# Binding the exposed strand and loops of an I78 peptidase inhibitor

The target is a peptidase inhibitor I78 protein from Altererythrobacter lutimaris, and the binder is an antibody Fv. The site mixes several kinds of chemistry in a small space. A strand offers an arginine with an aspartate right beside it, then small and greasy residues. A proline-rich stretch flanks it on one side, and on the other a glycine-containing loop presents mostly backbone. A binder has to satisfy the positive charge without crowding the negative one, cover the greasy patches, and pair with exposed backbone.

Everything here is computed, not measured: structures come from a prediction model, and the effect of each sequence change is inferred from how that model rates the interface. Whether any of these designs binds in reality is unknown.

Target sequence: MRSALLLAPATLISACATPPPPANITMDEMDTDRKFLCAADGVQSYVGQNADRETGMEILKASGARILRWGAPNSAWTMDYREDRVNVRYDRAMTITDITCG

Starting Fv, heavy chain (HC) then light chain (LC): VH: QVQLVQSGAEVKKPGASVKVSCRASGYTFDNQVSSWVRQAPGQGLEWMGWINFNYGYKDYSQKLQGRVTMTTDTSTNTVYMELRTLQSDDTAVYYCAREFYEIKGGRVIFVGQVWGQGTTVTVSS VL: DVVMTQSPLSLPVTLGQPASISCRSSQSLLTRGGDNELNWFQQGPGQSPRRLIYKASNRDSGVPDRFSGSGSGTDFTLKISRVEAEDVGVYYCMQDLDGRGTFGGGTKVEIK

The two are predicted to dock like this:
Amino acid sequence: MRSALLLAPATLISACATPPPPANITMDEMDTDRKFLCAADGVQSYVGQNADRETGMEILKASGARILRWGAPNSAWTMDYREDRVNVRYDRAMTITDITCG
Amino acid sequence: QVQLVQSGAEVKKPGASVKVSCRASGYTFDNQVSSWVRQAPGQGLEWMGWINFNYGYKDYSQKLQGRVTMTTDTSTNTVYMELRTLQSDDTAVYYCAREFYEIKGGRVIFVGQVWGQGTTVTVSS
Amino acid sequence: DVVMTQSPLSLPVTLGQPASISCRSSQSLLTRGGDNELNWFQQGPGQSPRRLIYKASNRDSGVPDRFSGSGSGTDFTLKISRVEAEDVGVYYCMQDLDGRGTFGGGTKVEIK
Repeated sequence: MRSALLLAPATLISACATPPPPANITMDEMDTDRKFLCAADGVQSYVGQNADRETGMEILKASGARILRWGAPNSAWTMDYREDRVNVRYDRAMTITDITCG
Repeated sequence: QVQLVQSGAEVKKPGASVKVSCRASGYTFDNQVSSWVRQAPGQGLEWMGWINFNYGYKDYSQKLQGRVTMTTDTSTNTVYMELRTLQSDDTAVYYCAREFYEIKGGRVIFVGQVWGQGTTVTVSS
Repeated sequence: DVVMTQSPLSLPVTLGQPASISCRSSQSLLTRGGDNELNWFQQGPGQSPRRLIYKASNRDSGVPDRFSGSGSGTDFTLKISRVEAEDVGVYYCMQDLDGRGTFGGGTKVEIK
């Protein structure tokens, strides 16, 4: 494929790089006058949605948390406890399965 | 119509390794998960592991942990399963399966599952 | 480890009659999200497996509506409302509660 060099039609469809996994989200610290306290009961409707940044931002805002951490399939979290954190786990299909505080 | 084509039959000696390929023909979906299942002669199905084709997340059965590796090649829409340190009780037909998912209205929906034709691996001295 | 127990091991059936296969798990398959992580598979003679049912009761695309799944927690049932000749083979339940699957031992369905 290097000879003609100027004919690389595969490049138009070869952008098949694996997308990055969703990253943890932290609210902007400029909003410092508010205490962040996670409540998960109002965000359970997000179970079944795609584990992506846009959905994560919605959960973070609606839960009242400052930090959202994702739980990848078969992964463990640290044992620390944070009242300002929402935990969002997803399965092998990138489907949100559990939303909890802690 | 999506089809999975697996590599051909293999005869191996104990202690060797085998690498089975599984290539999908057709179009791709938003999300794909490949699974591997084996079946020893006259026996039932045994799950081996899965790999998320798009994100690379994977998990293996506890029995095979440390001997099995699954990898993907996105440019050829292919998944590989390598089983190392083969023993005679690894003689089986090895099947790949692929699950397809789409995102509709923000929700992940299951679209379908297809299976490869199977690859016979015989381990004998 | 989750143990899956199927019954019966062999099920001779009459064409056109209903058939029922049972699957029991050693622990609940009901997730916090309200789904049961139980699948049913069919394998005809000399063929690759095929998934019939996912999440206990949902038919895969292209699966005839004579197949239905039911149950929750630890007890699950696959029903065939009217058995056809093409339904012969071995049926497996499988759990994938935490992504690590376990198959049941299988139920062989044959026409008597």

Numbering runs sequentially along each chain as shown, not by an antibody scheme. In the starting model, HC E99 and LC D96 both form salt bridges with target R92. HC W50 and Y57 cover target P73, HC Y55 lies against P19, P20 and P21, and CDR-H3 runs along the target loop from V47 to N50.

## CDR-L3 beside target R92 and D91

The mutant LC G33N + G99D changes two glycines. G33 only grazes target V47, and G99 only grazes target R92. Predicted affinity increases, and this mutant becomes the reference. N33 makes no more of V47 than glycine does, while D99 forms a salt bridge with R92, hydrogen-bonds to its backbone and lies against both R92 and D91. The added opposite charge probably helps, even with D91 close by, though the two mutations are not separated.

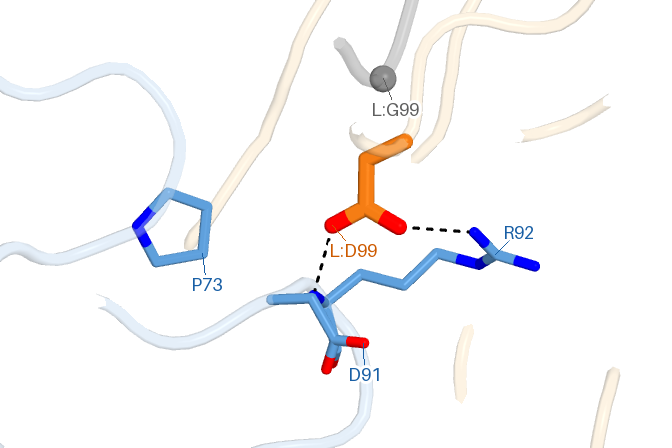
LC G99D near target P73, D91 and R92, with the old side chain in gray, the new one in orange and the target's residues in blue. These views use one predicted model apiece and draw its polar contacts as dashes; the text counts only contacts that most of the models share.

HC Y27V + LC D99I pairs a residue without steady target contact, Y27, with the D99 that holds R92. Predicted affinity decreases greatly, so the reference stays. The model no longer settles on a trustworthy complex, and no new contacts can be read. Isoleucine has no charge to offer R92, which may be part of the cause.

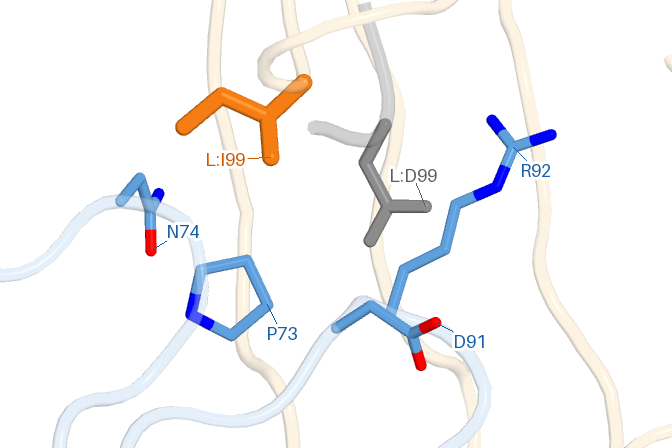
LC D99I near target P73, N74, D91 and R92.

LC N33W + D99Y puts two aromatic residues into the light chain, one at the position that skims V47 and one in place of the R92 salt bridge. There is a large decrease in predicted affinity, and the mutant is dropped. Its placement on the target is too uncertain to interpret. Tyrosine is polar but uncharged, so the loss of the acid is again a plausible factor, as is the bulk of W33.

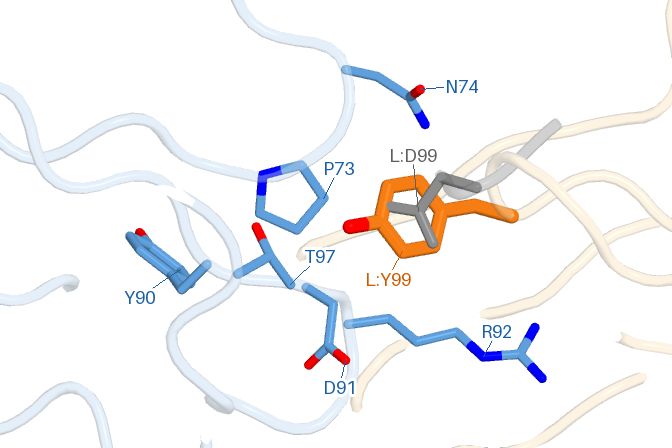
LC D99Y near target P73, N74, Y90, D91, R92 and T97.

HC Y57D + LC D99N alters both chains. Y57 lies against target A72, P73, Y90 and M94 and also hydrogen-bonds to Y90; D99 makes its contacts with R92. Predicted affinity falls sharply, and the reference is kept. With no dependable pose, the reason has to be inferred: a small charged aspartate is a poor substitute for an aromatic ring over largely nonpolar neighbors, and asparagine lacks the charge of D99.

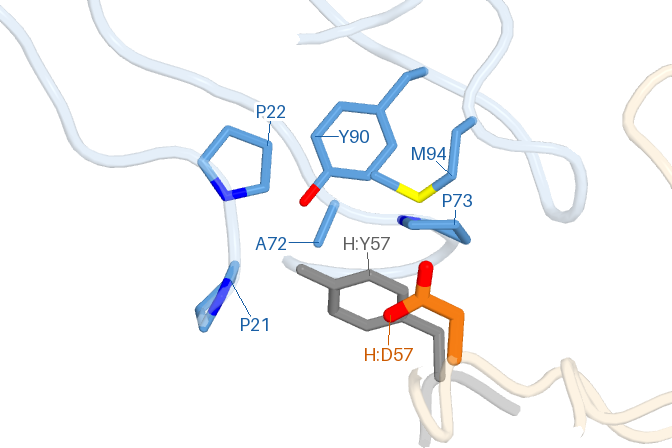
HC Y57D, laid onto the earlier design's pose, near target P21, P22, A72, P73, Y90 and M94.

HC Y27L + LC D99R changes the contact-free Y27 once more and reverses the charge at LC 99. The outcome is another large decrease in predicted affinity, with the reference unchanged. The model gives no reliable arrangement of the two proteins. An arginine facing target R92 likely brings repulsion where there was attraction, although D91 nearby could offset some of it.

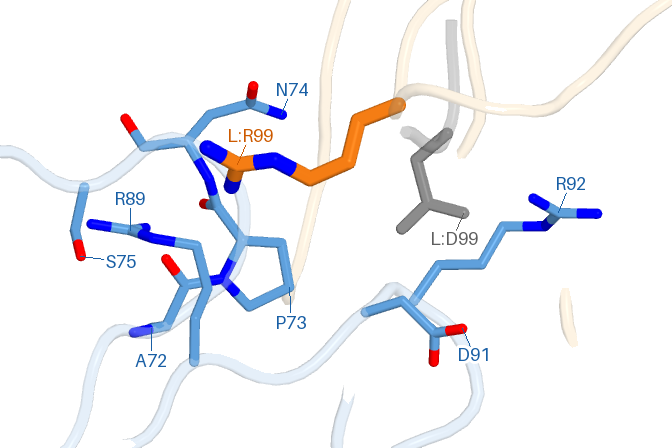
LC D99R, laid onto the earlier design's pose, near target A72, P73, N74, S75, R89, D91 and R92.

HC N31W + HC R107T + LC D99Y touches three loops. The side chain of N31 hydrogen-bonds to the backbone of target A93. That of R107 does the same with the backbone of S45 and V47, and it also covers G48 and Q49. D99 holds R92. Predicted affinity drops by a large margin, and the mutant is not carried forward. The predicted complex loses its definition. Threonine is shorter than arginine and uncharged, and tyrosine cannot replace the acid, but three simultaneous mutations leave the blame undivided.

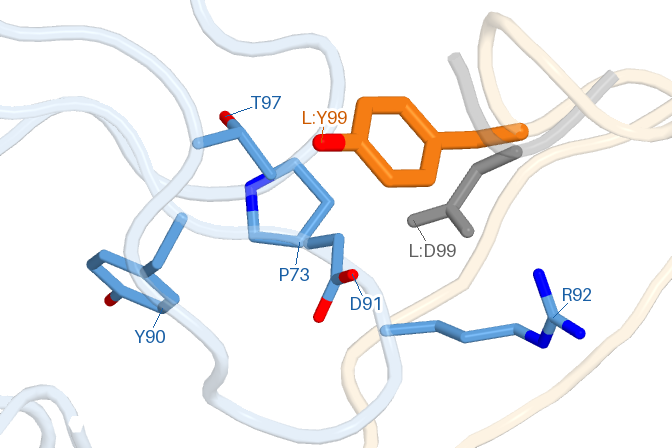
LC D99Y, laid onto the earlier design's pose, near target P73, Y90, D91, R92 and T97.

HC N31S + LC N33F + LC D99N revisits the same areas with different side chains: the N31 bond to the A93 backbone, the slight N33 contact with V47, and the D99 grip on R92. Again predicted affinity decreases greatly, and the reference holds. No firm pose emerges. Asparagine is close to aspartate in size, so the missing negative charge is the clearest difference at LC 99, but its share cannot be isolated.

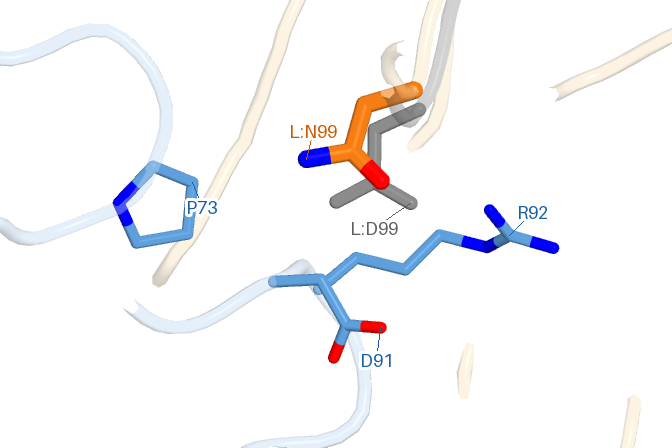
LC D99N, laid onto the earlier design's pose, near target P73, D91 and R92.

HC Y57W + LC D99K keeps an aromatic residue at HC 57, where tyrosine covers A72, P73, Y90 and M94, and places a lysine where D99 pairs with R92. Predicted affinity decreases, and by a lot; the reference remains. The interface cannot be modelled with any assurance. Lysine carries the same charge as R92, a likely penalty, while the larger tryptophan may also fit less well.

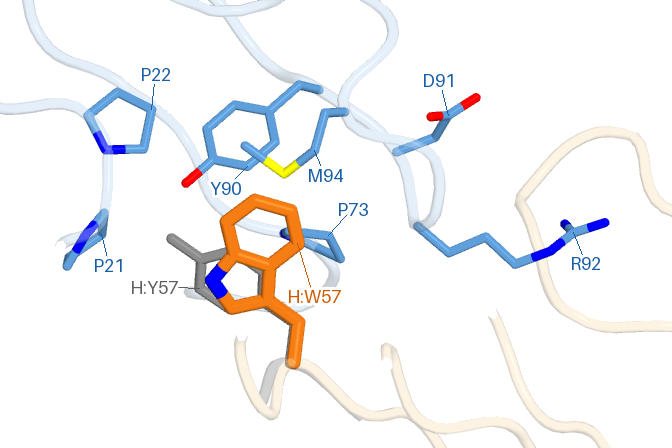
HC Y57W, laid onto the earlier design's pose, near target P21, P22, P73, Y90, D91, R92 and M94.

## CDR-L1, CDR-H2 and the second light-chain acid

HC I103T + LC R32S moves away from LC 99. I103 rests against target N50, and R32 hydrogen-bonds to target Q44. The result is a large decrease in predicted affinity, and the reference stands. The model finds no convincing complex. Threonine is smaller and more polar than isoleucine, and serine gives up the long charged arm of arginine; either could matter.

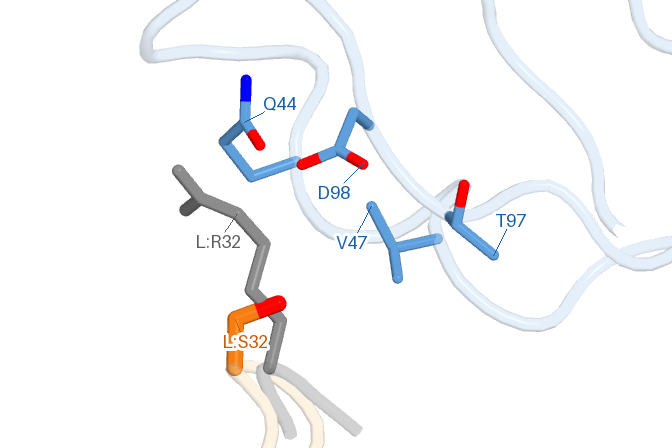
LC R32S, laid onto the earlier design's pose, near target Q44, V47, T97 and D98.

HC N52Y + LC N33F enlarges two side chains. N52 hydrogen-bonds to the backbone of target R92, and N33 has only its slight contact with V47. Predicted affinity is much lower, so the mutant is set aside. The pose is again too unsure to describe. Size is the simplest suspect, since both replacements are bulky aromatics in place of a compact amide.

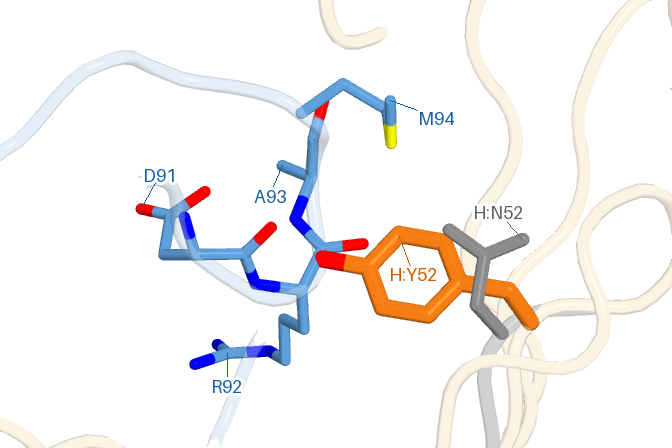
HC N52Y, laid onto the earlier design's pose, near target D91, R92, A93 and M94.

LC D96E + D99H changes both light-chain acids that form salt bridges with R92. Predicted affinity decreases greatly and nothing is carried forward. The model loses track of the binding mode. Glutamate keeps the charge but is longer, whereas histidine is at best neutral or positive, so weaker charge pairing with R92 is a reasonable inference.

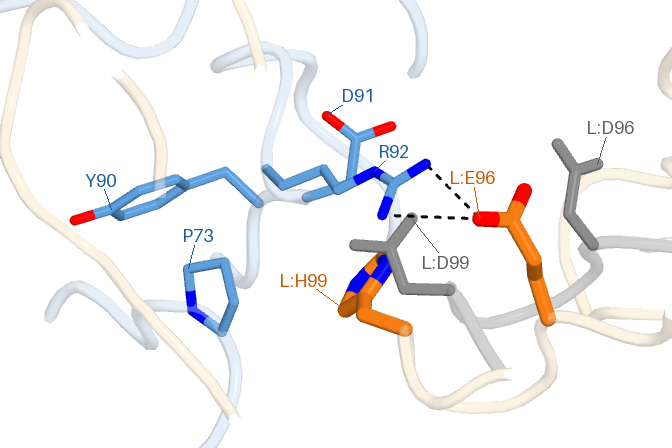
LC D99H and D96E near target P73, Y90, D91 and R92.

## CDR-H1 and CDR-H3 over target A93

HC N31I + Y101F makes two side chains less polar. N31 hydrogen-bonds to the backbone of target A93, and Y101 lies against the same alanine. Predicted affinity increases, and this mutant is the new reference. I31 now covers A93 and M94, while F101 keeps its contact with A93. Nearby, HC V33 also reaches A93, and HC Y57 gains P21 but loses P73. Greasy side chains suit this nonpolar patch, which probably outweighs the lost hydrogen bond; the pair is not separated.

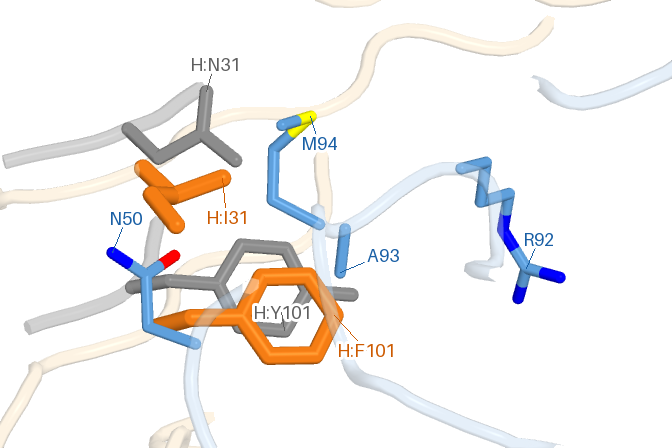
HC N31I and Y101F near target N50, R92, A93 and M94.

## CDR-L1 beside target D98

LC R32S + R100K starts from a reference in which R32 forms a salt bridge with target D98 and R100 has no steady contact. Predicted affinity is essentially unchanged, and the reference is kept. S32 still hydrogen-bonds to D98, K100 stays free of the target, the pose shifts, and HC V33 loses A93. The surviving polar link to D98 may explain why losing the arginine costs so little.

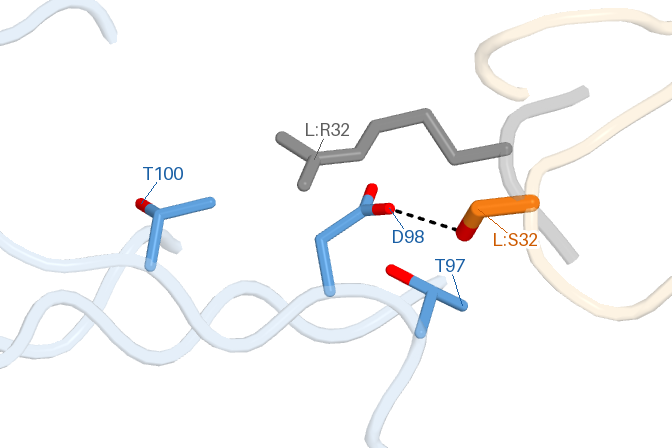
LC R32S near target T97, D98 and T100.

HC F110N + LC R32S + LC N33G includes the same serine. F110 has no steady target contact, R32 pairs with D98, and N33 hydrogen-bonds to the backbone of T97. Predicted affinity increases, and the mutant replaces the reference. Yet N110 still has no steady contact, S32 hydrogen-bonds to D98, G33 only brushes V47 and T97, and HC V33 loses A93. The visible contacts do not explain the gain, and no single mutation can be credited with it.

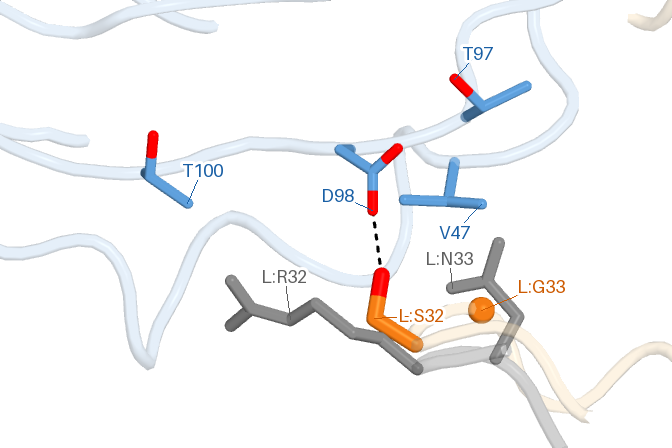
LC R32S and N33G near target V47, T97, D98 and T100.

## CDR-H3 along the target's glycine loop

HC F53L + F101I trades two aromatic rings for aliphatic side chains. F53 has no steady target contact, and F101 lies against A93. Predicted affinity decreases greatly, leaving the reference in place. L53 remains without contact and I101 still touches A93, but the pose shifts. The loss of aromatic rings may matter, though the listed contacts do not account for so large a fall.

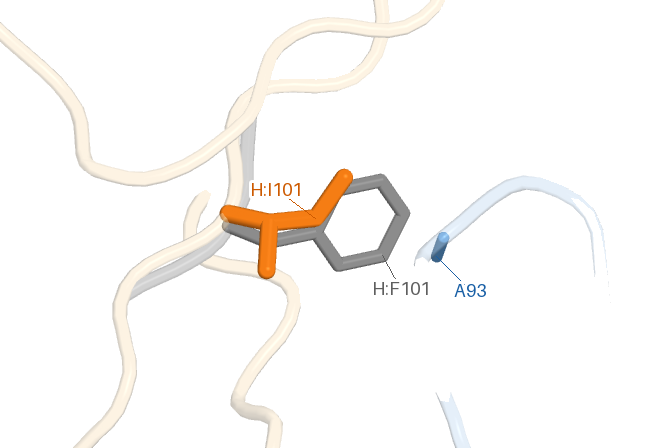
HC F101I near target A93.

HC N54S + R107D affects two loops. N54 only grazes T18 and P19, while R107 hydrogen-bonds to the backbone of V47 and covers G48. Predicted affinity decreases, clearly but less drastically than in the large failures, and the reference survives. S54 has no steady contact, D107 merely skims G48 and Q49, and HC Y55 gains P21. Replacing a long side chain with a short one probably costs the hold on this loop.

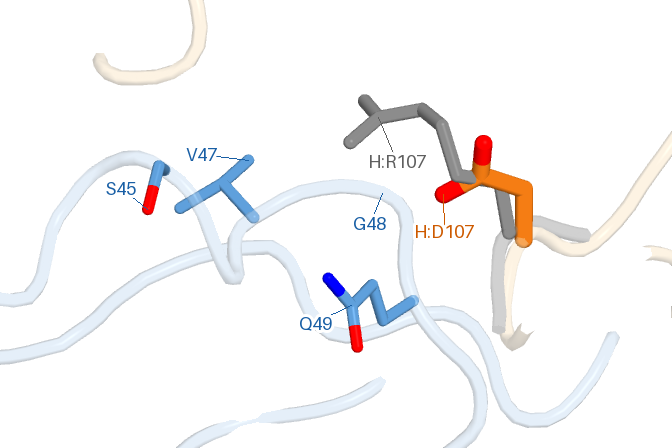
HC R107D near target S45, V47, G48 and Q49.

HC W50E + I103L + V108L changes three contact positions. W50 covers P73 and R92, I103 rests against N50, and V108 pairs backbone to backbone with G48 while its side chain meets N50 and T95. There is a large decrease in predicted affinity, and the mutant is rejected. The model offers no believable pose. Glutamate could attract R92 but lacks tryptophan's broad nonpolar surface, a likely loss; the two leucines may contribute too.

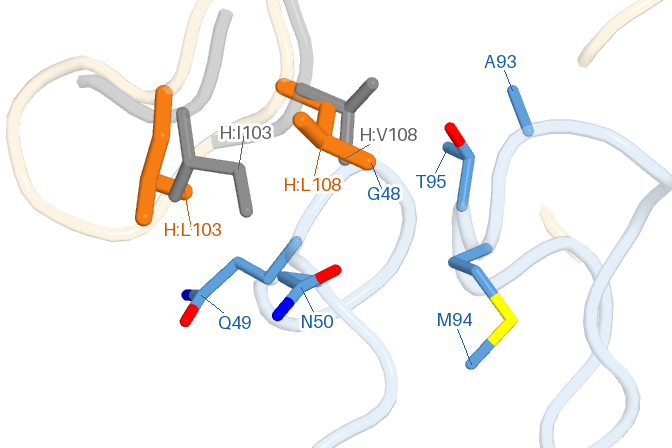
HC V108L and I103L near target G48, Q49, N50, A93, M94 and T95.

## The resulting interface

The best design overall is the HC F110N + LC R32S + LC N33G mutant. Relative to the start it carries HC N31I, Y101F and F110N with LC R32S and G99D; LC 33 is back to glycine. Its predicted affinity is far higher than that of the starting Fv, and its modelled interface is confident.

Best design, HC then LC: VH: QVQLVQSGAEVKKPGASVKVSCRASGYTFDIQVSSWVRQAPGQGLEWMGWINFNYGYKDYSQKLQGRVTMTTDTSTNTVYMELRTLQSDDTAVYYCAREFFEIKGGRVINVGQVWGQGTTVTVSS VL: DVVMTQSPLSLPVTLGQPASISCRSSQSLLTSGGDNELNWFQQGPGQSPRRLIYKASNRDSGVPDRFSGSGSGTDFTLKISRVEAEDVGVYYCMQDLDDRGTFGGGTKVEIK

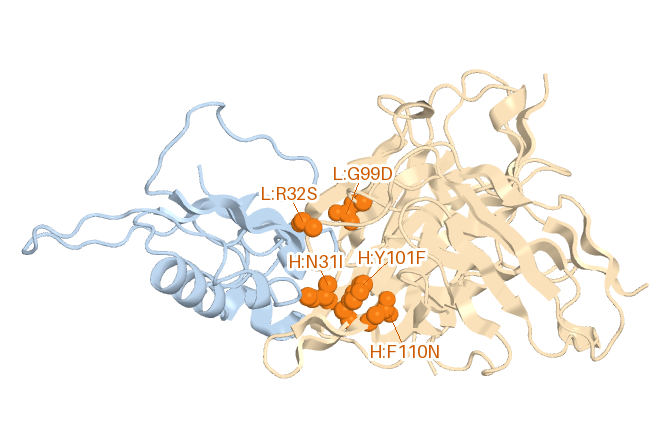
The whole final complex, with the target in pale blue, the binder in pale orange and the side chains that differ from the start shown as orange spheres.

## What this target wants from a binder

The predictions favor surrounding target R92 with acids. HC E99, LC D96 and LC D99 all form salt bridges with it in the best model. At LC 99, isoleucine, tyrosine, asparagine, arginine, lysine and histidine all appear in mutants that fail badly. Each came with another mutation, and the starting glycine still allowed a pose, so aspartate looks favorable rather than strictly required. LC D96 is best left alone, since its only replacement, glutamate, was tested together with D99H.

Over A93 and M94, the predictions favor nonpolar cover: isoleucine at HC 31 and phenylalanine at HC 101. Isoleucine at HC 101 keeps the A93 contact but appears in a much poorer mutant, so greasiness alone may not be enough there. Tryptophan and serine at HC 31 were tried only alongside changes to D99, so they remain unresolved.

Near the prolines, HC W50 and Y57 supply broad aromatic surfaces, and Y57 adds a hydrogen bond to Y90. Neither aspartate nor tryptophan at HC 57 fares well, though both were tested with a changed D99. HC N52 offers a compact polar side chain to the backbone of R92, and a bulky tyrosine there is a risk.

Along the V47 to N50 loop, the safest reading is to keep HC R107, I103 and V108: a long polar arm and modest aliphatic side chains, beside backbone pairing from G106 and V108. Every mutant that alters them does worse, but always with companion mutations.

At the light-chain edge, serine at LC 32 is compatible with good predictions and keeps a hydrogen bond to D98. LC 33 accepts glycine or asparagine, while phenylalanine and tryptophan appear only in failures. The things to avoid, then, are positive or uncharged side chains in place of the acid at LC 99, bulk at LC 33, and short side chains at HC 107. HC F110N belongs to the best design, but without a contact to explain it, it is an observation and not a rule.